Q: The target is peroxynitrite isomerase from Mycobacteriales: MSEEKTPHGVLGPLAGFAGRWAGGGEGHYPTIDDFAYEEEIDFSWDGRPFLTYLSRTWAPGRARPMHTETGFLRAVGGGEAELLVTQPTGFTEIHRGPAESGGPGDAVFAPEQLHIAGSPDAKPVHGVRRRFTVDGDTLTYELWMAHADTPMTHHLSAALHRRG

The starting nanobody, numbered sequentially like the target, is: DVQLVESGGGLVQPGGSLRLSCAASGFTFSSATMGWFRQAPGKEREFIGAIDSSGGTTYYEVSEKGRFTISRDNSKNTLYLQMNSLRPEDTAVYYCAATELPRFQFVFEYWGQGTLVTVSS

Co-folded model of the target and the binder:
């Protein structure tokens, strides 16, 4: 298969993200009790230099849905990528920064937030920081949030295993 | 200074109805997910249900029974719980809860002091 027809050949350092992922995470924040969740992440690829991103979460045992977000993870050249993602709670995030790969099945994306925009009834989010890492068949992420009166503080940690 | 103040509790006979109210202040009510919980004597706190910021989507742990209805009035910063066909096992302290968290609509940040509902003949 030619290089330009594979995830690695087209997506560059983002190739390791492609696929479907399932697992779980933990949340904490100064204003809440700690909680756990299950998650599915789909980074879909159709041959172009971006991935369609979809995340869905549930309470443990799939007892109830909790969160959904969707958007795009795109290659922007020069070893950089962008995550464009929207939230059903009324806001949109743009993150940009380096994406690195140690090999075809590995990736690290640790961007900075460029922009966050909210509808008039959006919840009070002042900043979000994200870090994604793929190591073979394991996808992990960390998320920090500045929300209401709480400054940028670690909120979520998750580990997911590749399903396809 | 977030405050959630429940009211409308009291003594009611089996088969009766009550409407609980929760007055909210200190946050943007119209952007918050609101919920109701209850805690019966000797039991853990139980989730009843939640309603999104617009009032258009509700989730109920016990919705198949159809006895409880959650609603909200954003112009009055008030959350409601209509309880019908009450039974002795509905006796509990009922708590209003709210969250402004952007990612997890059933993880609540703010809690009221509770209002006691007693269902007894």
């Amino acid at each position: 298969m030619s290089e330009e027809k594979t995830p690695h050949g087209v997506l560059g350092p983002l190739a390791g993200f492609a696929g479907r992922w399932a697992g779980g995470g933990e949340g904490h924040y100064p204003t809440i009790d700690d909680f756990a969740y299950e998650e599915e992440i789909d980074f879909s690829w159709d041959g172009r230099p971006f991935l369609t991103y979809l995340s869905r979460t549930w309470a443990p045992g799939r007892a109830r849905p909790m969160h959904t977000e969707t958007g795009f993870l795109r290659a922007v050249g020069g070893g950089e990528a962008e995550l464009l993602v929207t939230q059903p709670t009324g806001f949109t995030e743009i993150h940009r920064g380096p994406a690195e790969s140690g090999g075809p099945g590995d990736a690290v994306f640790a961007p900075e937030q460029l922009h966050i925009a909210g509808s008039p009834d959006a919840k009070p989010v002042h900043g979000v920081r994200r870090r994604f890492t793929v190591d073979g068949d394991t996808l992990t992420y960390e998320l920090w949030m500045a929300h209401a009166d709480t400054p940028m503080t670690h909120h979520l940690s998750a580990a997911l295993h590749r399903r396809g | 200074d977030v405050q959630l103040v429940e009211s409308g509790g009291g003594l009611v006979q089996p088969g009766g109805s009550l409407r609980l109210s929760c007055a909210a202040s200190g946050f943007t009510f119209s952007s918050a997910t609101m919920g109701w919980f209850r805690q019966a004597p000797g039991k853990e706190r139980e989730f009843i249900g939640a309603i999104d910021s617009s009032g258009g989507t509700t989730y109920y742990e016990v919705s198949e029974k159809g006895r409880f209805t959650i609603s909200r009035d954003n112009s009055k910063n008030t959350l409601y719980l209509q309880m019908n066909s009450l039974r002795p096992e509905d006796t509990a302290v009922y708590y209003c809860a709210a969250t402004e968290l952007p990612r997890f609509q059933f993880v609540f940040e703010y809690w009221g002091q509770g209002t006691l509902v007693t269902v007894s003949s």

A: All structures and effects here come from computation, not from experiment.

Q: Binder Arg103 forms a salt bridge with target Glu69 but lies near target Arg130, while binder Gln105 grazes target Met66. Should R103F and Q105Y, both in CDR3, go into affinity maturation?

A: Yes; they are predicted to boost binding, and both are kept. Phe103 nestles against target Phe91, Val128, Leu143 and Met145, and Tyr105 meets target Pro88 and Thr89. Filling a largely nonpolar pocket and removing charge repulsion probably help.

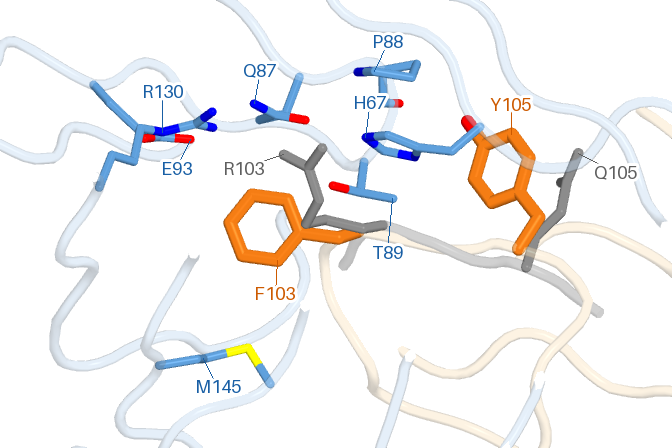
R103F and Q105Y, with old side chains gray, new ones orange, and target residues including Pro88, Arg130 and Met145 blue. Dashes in these pictures mark polar contacts in a single prediction; the description keeps to bonds found in a majority of the models.

Q: Binder Tyr59 in CDR2 brushes target Arg64 and Pro65, and Phe103 fills that pocket. Does binding survive Y59D and F103P intact?

A: No, it is predicted to weaken greatly. No reliable binding arrangement emerges, so contacts cannot explain why, though proline may distort the loop.

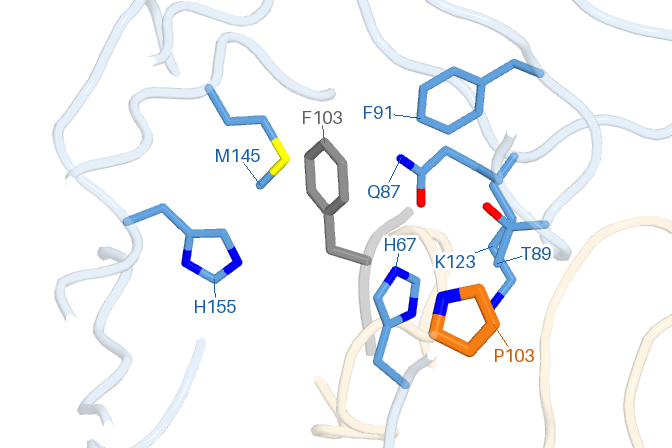
F103P laid onto the earlier pose, near target His67, Phe91 and Met145.

Q: In CDR3, Glu100 touches target Pro124, and Phe106 touches target Arg64 and Pro65. How would E100L and F106Y change the interaction?

A: They are expected to strengthen it, and both carry forward. Leu100 still meets Pro124, and Tyr106 meets Arg64. The contacts show no clear cause, though leucine may suit the nonpolar proline ring better.

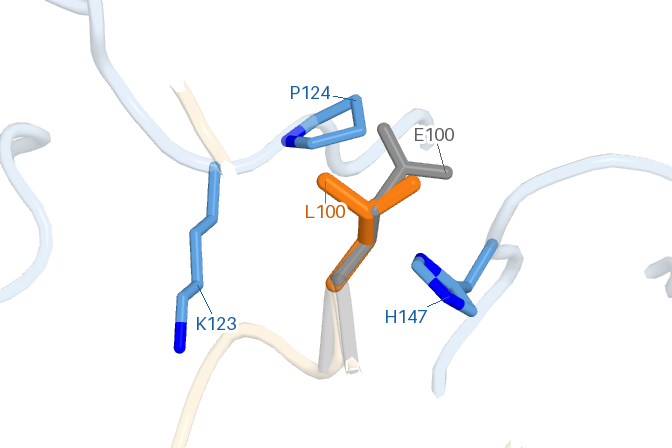
E100L beside target Lys123, Pro124 and His147.

Q: Binder Thr33 in CDR1 hydrogen-bonds to target Lys123, which binder Thr99 grazes, and Tyr105 rests on target Pro88 and Thr89. Does the T33W, T99D, Y105L variant hold on as well as before?

A: No, its modelled hold is much weaker. Asp99 gains a salt bridge to Lys123, but Trp33 only leans on that lysine, and Leu105 leaves Pro88 and Thr89. Those losses may outweigh the gain.

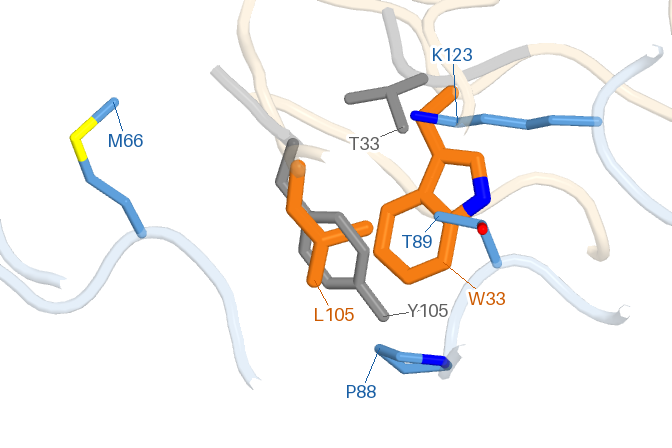
Y105L and T33W with target Met66, Pro88 and Lys123.

Q: Binder Thr33 has that bond to target Lys123, while Gly55 and Thr57 in CDR2 make no lasting contact. Should T33D, G55S and T57S be taken forward?

A: Yes; predicted binding improves, making this the best design so far. Asp33 forms a salt bridge with Lys123, which also gains hydrogen bonds from binder Ser53 and the Ser31 backbone. Charge pairing is the likely reason, though the substitutions are not separated.

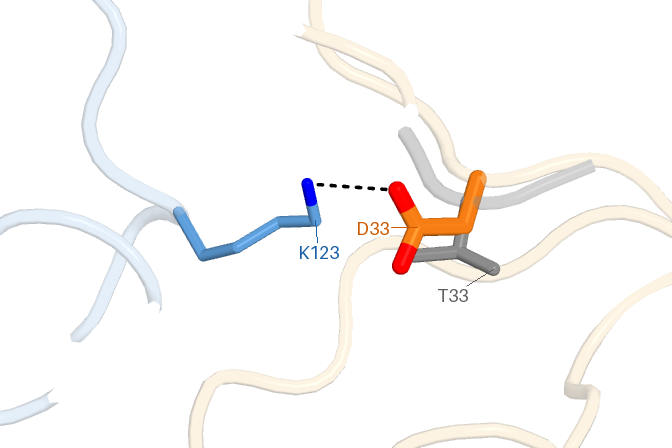
T33D beside target Lys123.

Q: Binder Leu100 lies against target Pro124, and Phe103 against the pocket's Phe91, Leu143 and Met145. Does binding withstand L100Q and F103N?

A: No, computed binding falls sharply. Gln100 retains Pro124, but Asn103 only skims target His67, Gln87 and His155. It is probably too small and polar for the pocket.

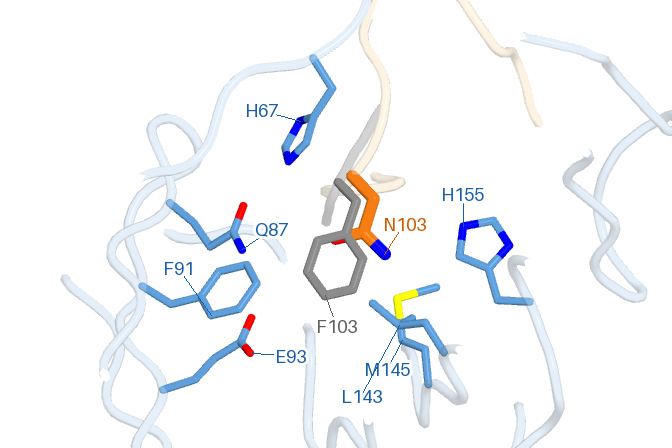
F103N among target His67, Gln87, Phe91 and His155.

Q: Beside the pocket-filling Phe103, binder Phe104 contacts a target patch including Phe35, Tyr37 and Leu156. What would F103Q and F104M do to the interaction?

A: They would weaken it greatly, by prediction. Gln103 hydrogen-bonds to target His155, and Met104 shifts toward target Pro88 and Thr89. Both leave their hydrophobic patches, which likely explains the drop.

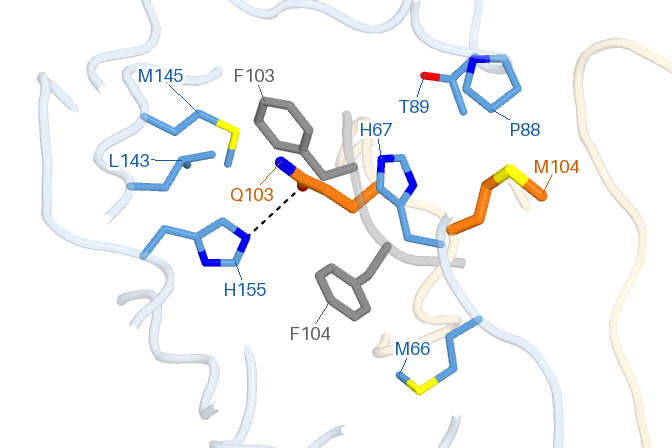
F103Q and F104M near target His67, Pro88 and His155.

Q: Binder Leu100 touches target Pro124, and binder Pro102 sits against target Phe91, Val125, Met145 and His147. Does the L100E, P102S variant hold on equally well?

A: No, it is predicted to hold far less well. Glu100 still reaches Pro124, and Ser102 preserves a backbone hydrogen bond to target Thr89, but of proline's packing partners only Phe91 remains. The ring's fit seems important.

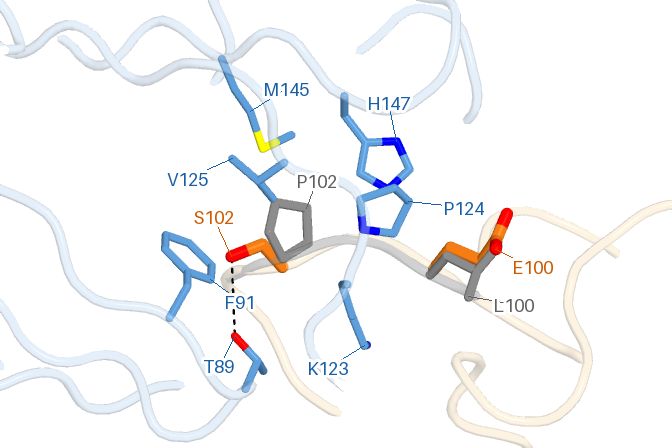
P102S and L100E with target Phe91, Pro124 and Val125.

Q: Binder Phe103 occupies the pocket, and Tyr105 now rests on target Met66. Do F103I and Y105E belong in affinity maturation?

A: No; they appear to undermine modelled binding. Ile103 keeps target His67, Leu143 and Met145 but misses Gln87, Phe91 and Val128, while Glu105 hardly reaches the target. Reduced packing at both positions may be responsible.

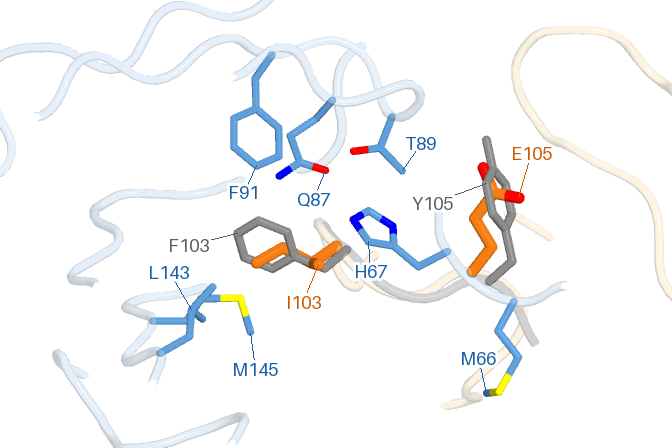
F103I and Y105E near target Met66, Phe91 and Leu143.

Q: Binder Val107 contacts target Ile32 and Phe35, with Phe103 in its pocket. Does binding come through F103H and V107I intact?

A: No, a large loss is predicted. Ile107 adds target Met66, but His103 packs against only target His67 and Leu143. A smaller, more polar ring seems a poor match there.

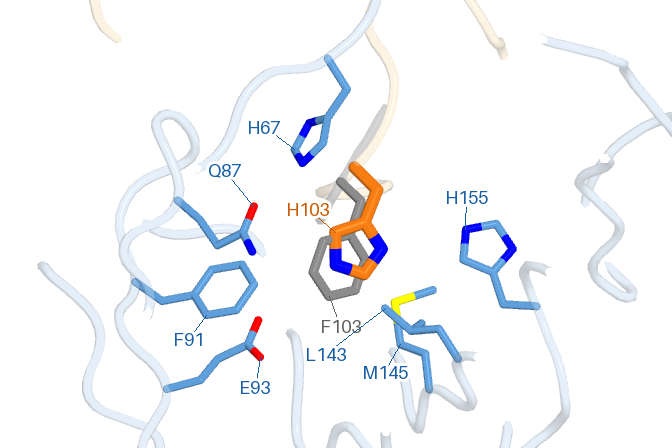
F103H among target His67, Phe91 and Leu143.

Q: Binder Tyr106 lies against target Arg64, with Phe103 and Val107 placed as before. How would F103Y, Y106F and V107P alter the interaction?

A: They are expected to weaken it severely. Tyr103 retains the pocket and hydrogen-bonds to target Glu93, Pro107 keeps valine's partners, and Phe106 loosens from Arg64. These contacts hardly explain so large a drop; proline may strain the loop.

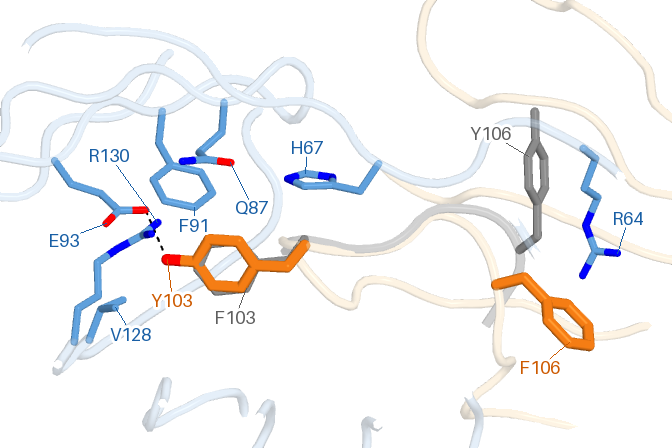
F103Y and Y106F with target Arg64, Phe91 and Glu93.

Q: Binder Thr99 grazes target Lys123, and Tyr105 touches target Met66. With Asp33 present, does the T99D, Y105L variant hold on as well?

A: No, its computed hold is weaker. Asp99 pairs with Lys123 and Leu105 makes a backbone hydrogen bond to Met66, but binder Ser31 and Ser53 lose their bonds to the lysine. A second acid may disturb that network.

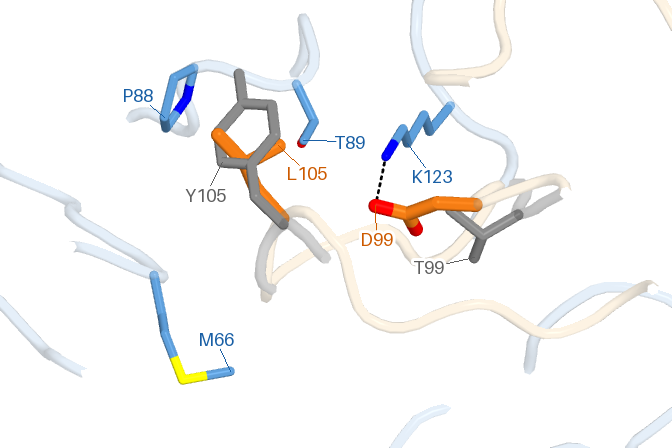
Y105L and T99D near target Met66 and Lys123.

Q: Binder Tyr105 and Tyr106 contact target Met66 and Arg64, respectively. Should Y105I and Y106L be adopted?

A: No; predicted binding declines. Both new residues keep those partners, but binder Phe47, Tyr59 and Glu61 all lose Arg64, suggesting an indirect cost.

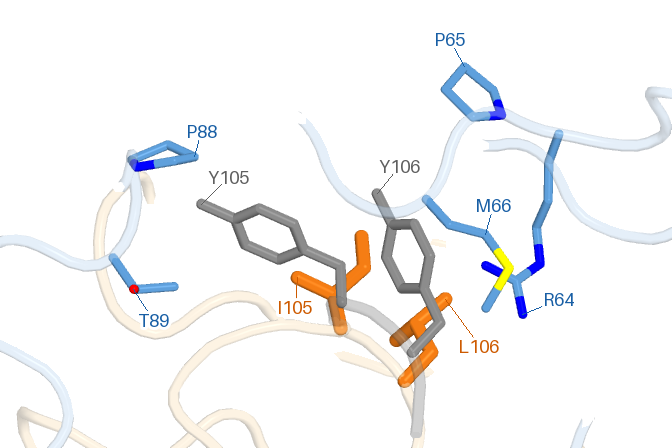
Y105I and Y106L beside target Arg64, Pro65 and Met66.

Q: Binder Ser54 in CDR2 brushes target Asp121, Leu100 meets target Pro124, and Val107 meets target Ile32 and Phe35. Does binding survive S54T, L100W and V107A intact?

A: No, it weakens greatly in the model. Thr54 and Trp100 gain no partners, Ala107 loses steady contact, and binder Glu61 loses its salt bridge to target Arg64. Alanine is probably too short, although bulky tryptophan may contribute.

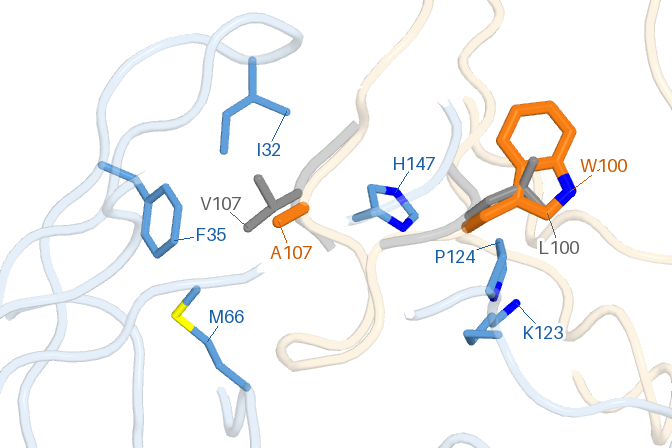
L100W and V107A with target Ile32, Phe35 and Pro124.

Q: Binder Asp33 pairs with target Lys123, and Pro102 fits against target Phe91, Val125, Met145 and His147. How would D33E and P102N affect the interaction?

A: They are predicted to weaken it substantially. Glu33 keeps the salt bridge, but binder Ser53 loses Lys123. Asn102 hydrogen-bonds to target Thr89 yet gives up Met145 and His147. Losing proline's shape and rigidity may again matter.

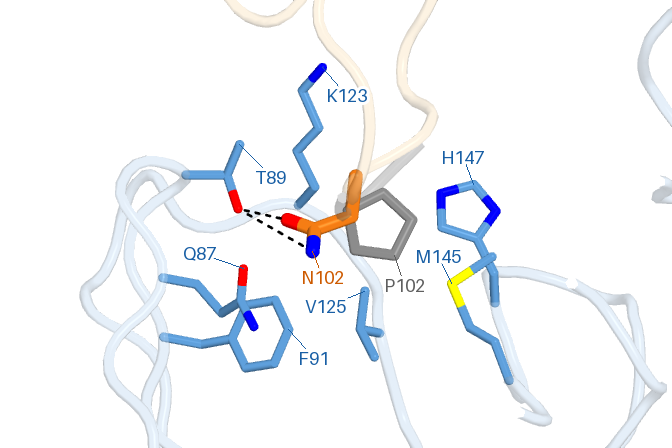
P102N among target Thr89, Phe91 and Met145.

Q: Binder Leu100 rests on target Pro124, and Tyr106 on target Arg64. Does the L100Y, Y106D variant grip as well as before?

A: No, its expected grip is far weaker. Tyr100 stays on Pro124 and Asp106 forms a salt bridge with Arg64, but binder Phe47, Tyr59 and Glu61 lose that arginine. The new charge pair may displace a better arrangement.

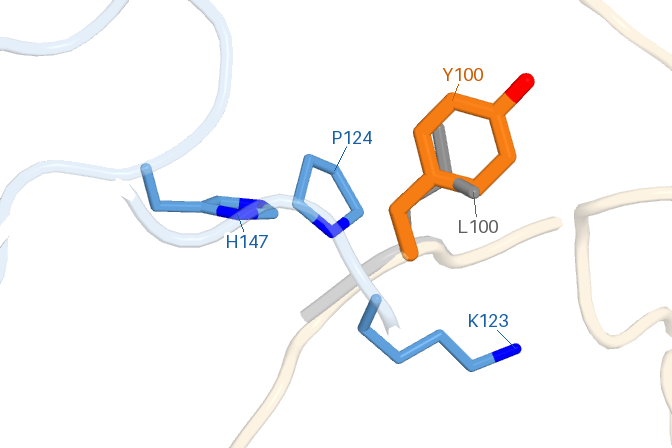
L100Y beside target Lys123, Pro124 and His147.

Q: Which design is best overall?

A: The one carrying T33D, G55S, T57S, E100L, R103F, Q105Y and F106Y. Its interface is confidently modelled, and it is predicted to bind far better than the start: DVQLVESGGGLVQPGGSLRLSCAASGFTFSSADMGWFRQAPGKEREFIGAIDSSSGSTYYEVSEKGRFTISRDNSKNTLYLQMNSLRPEDTAVYYCAATLLPFFYYVFEYWGQGTLVTVSS

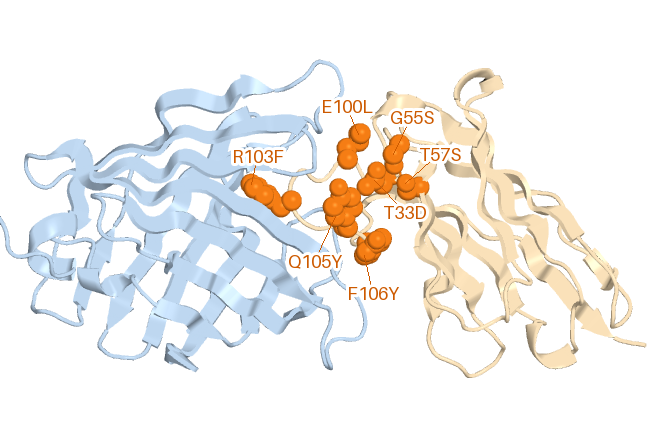
The final complex, with the target pale blue, the binder pale orange and the substituted side chains as orange spheres.

Q: What does this target want from a binder?

A: The predictions favor a largely hydrophobic CDR3: Pro102 against target Val125 and Met145, Phe103 in the pocket lined by target Phe91 and Leu143, Phe104 on target Phe35 and Tyr37, and Val107 on target Ile32, supported by Leu100, Tyr105 and Tyr106. Around this core, they favor binder Asp33 and nearby serines for target Lys123, and binder Phe47, Tyr59 and Glu61 for target Arg64.

Because the substitutions come in groups, lessons for single positions are inferences. Still, the predictions argue against smaller or polar residues at binder position 103, replacing Pro102 or Phe104, shortening Val107, and adding acids at 99 or 106 that compete for target residues already well engaged.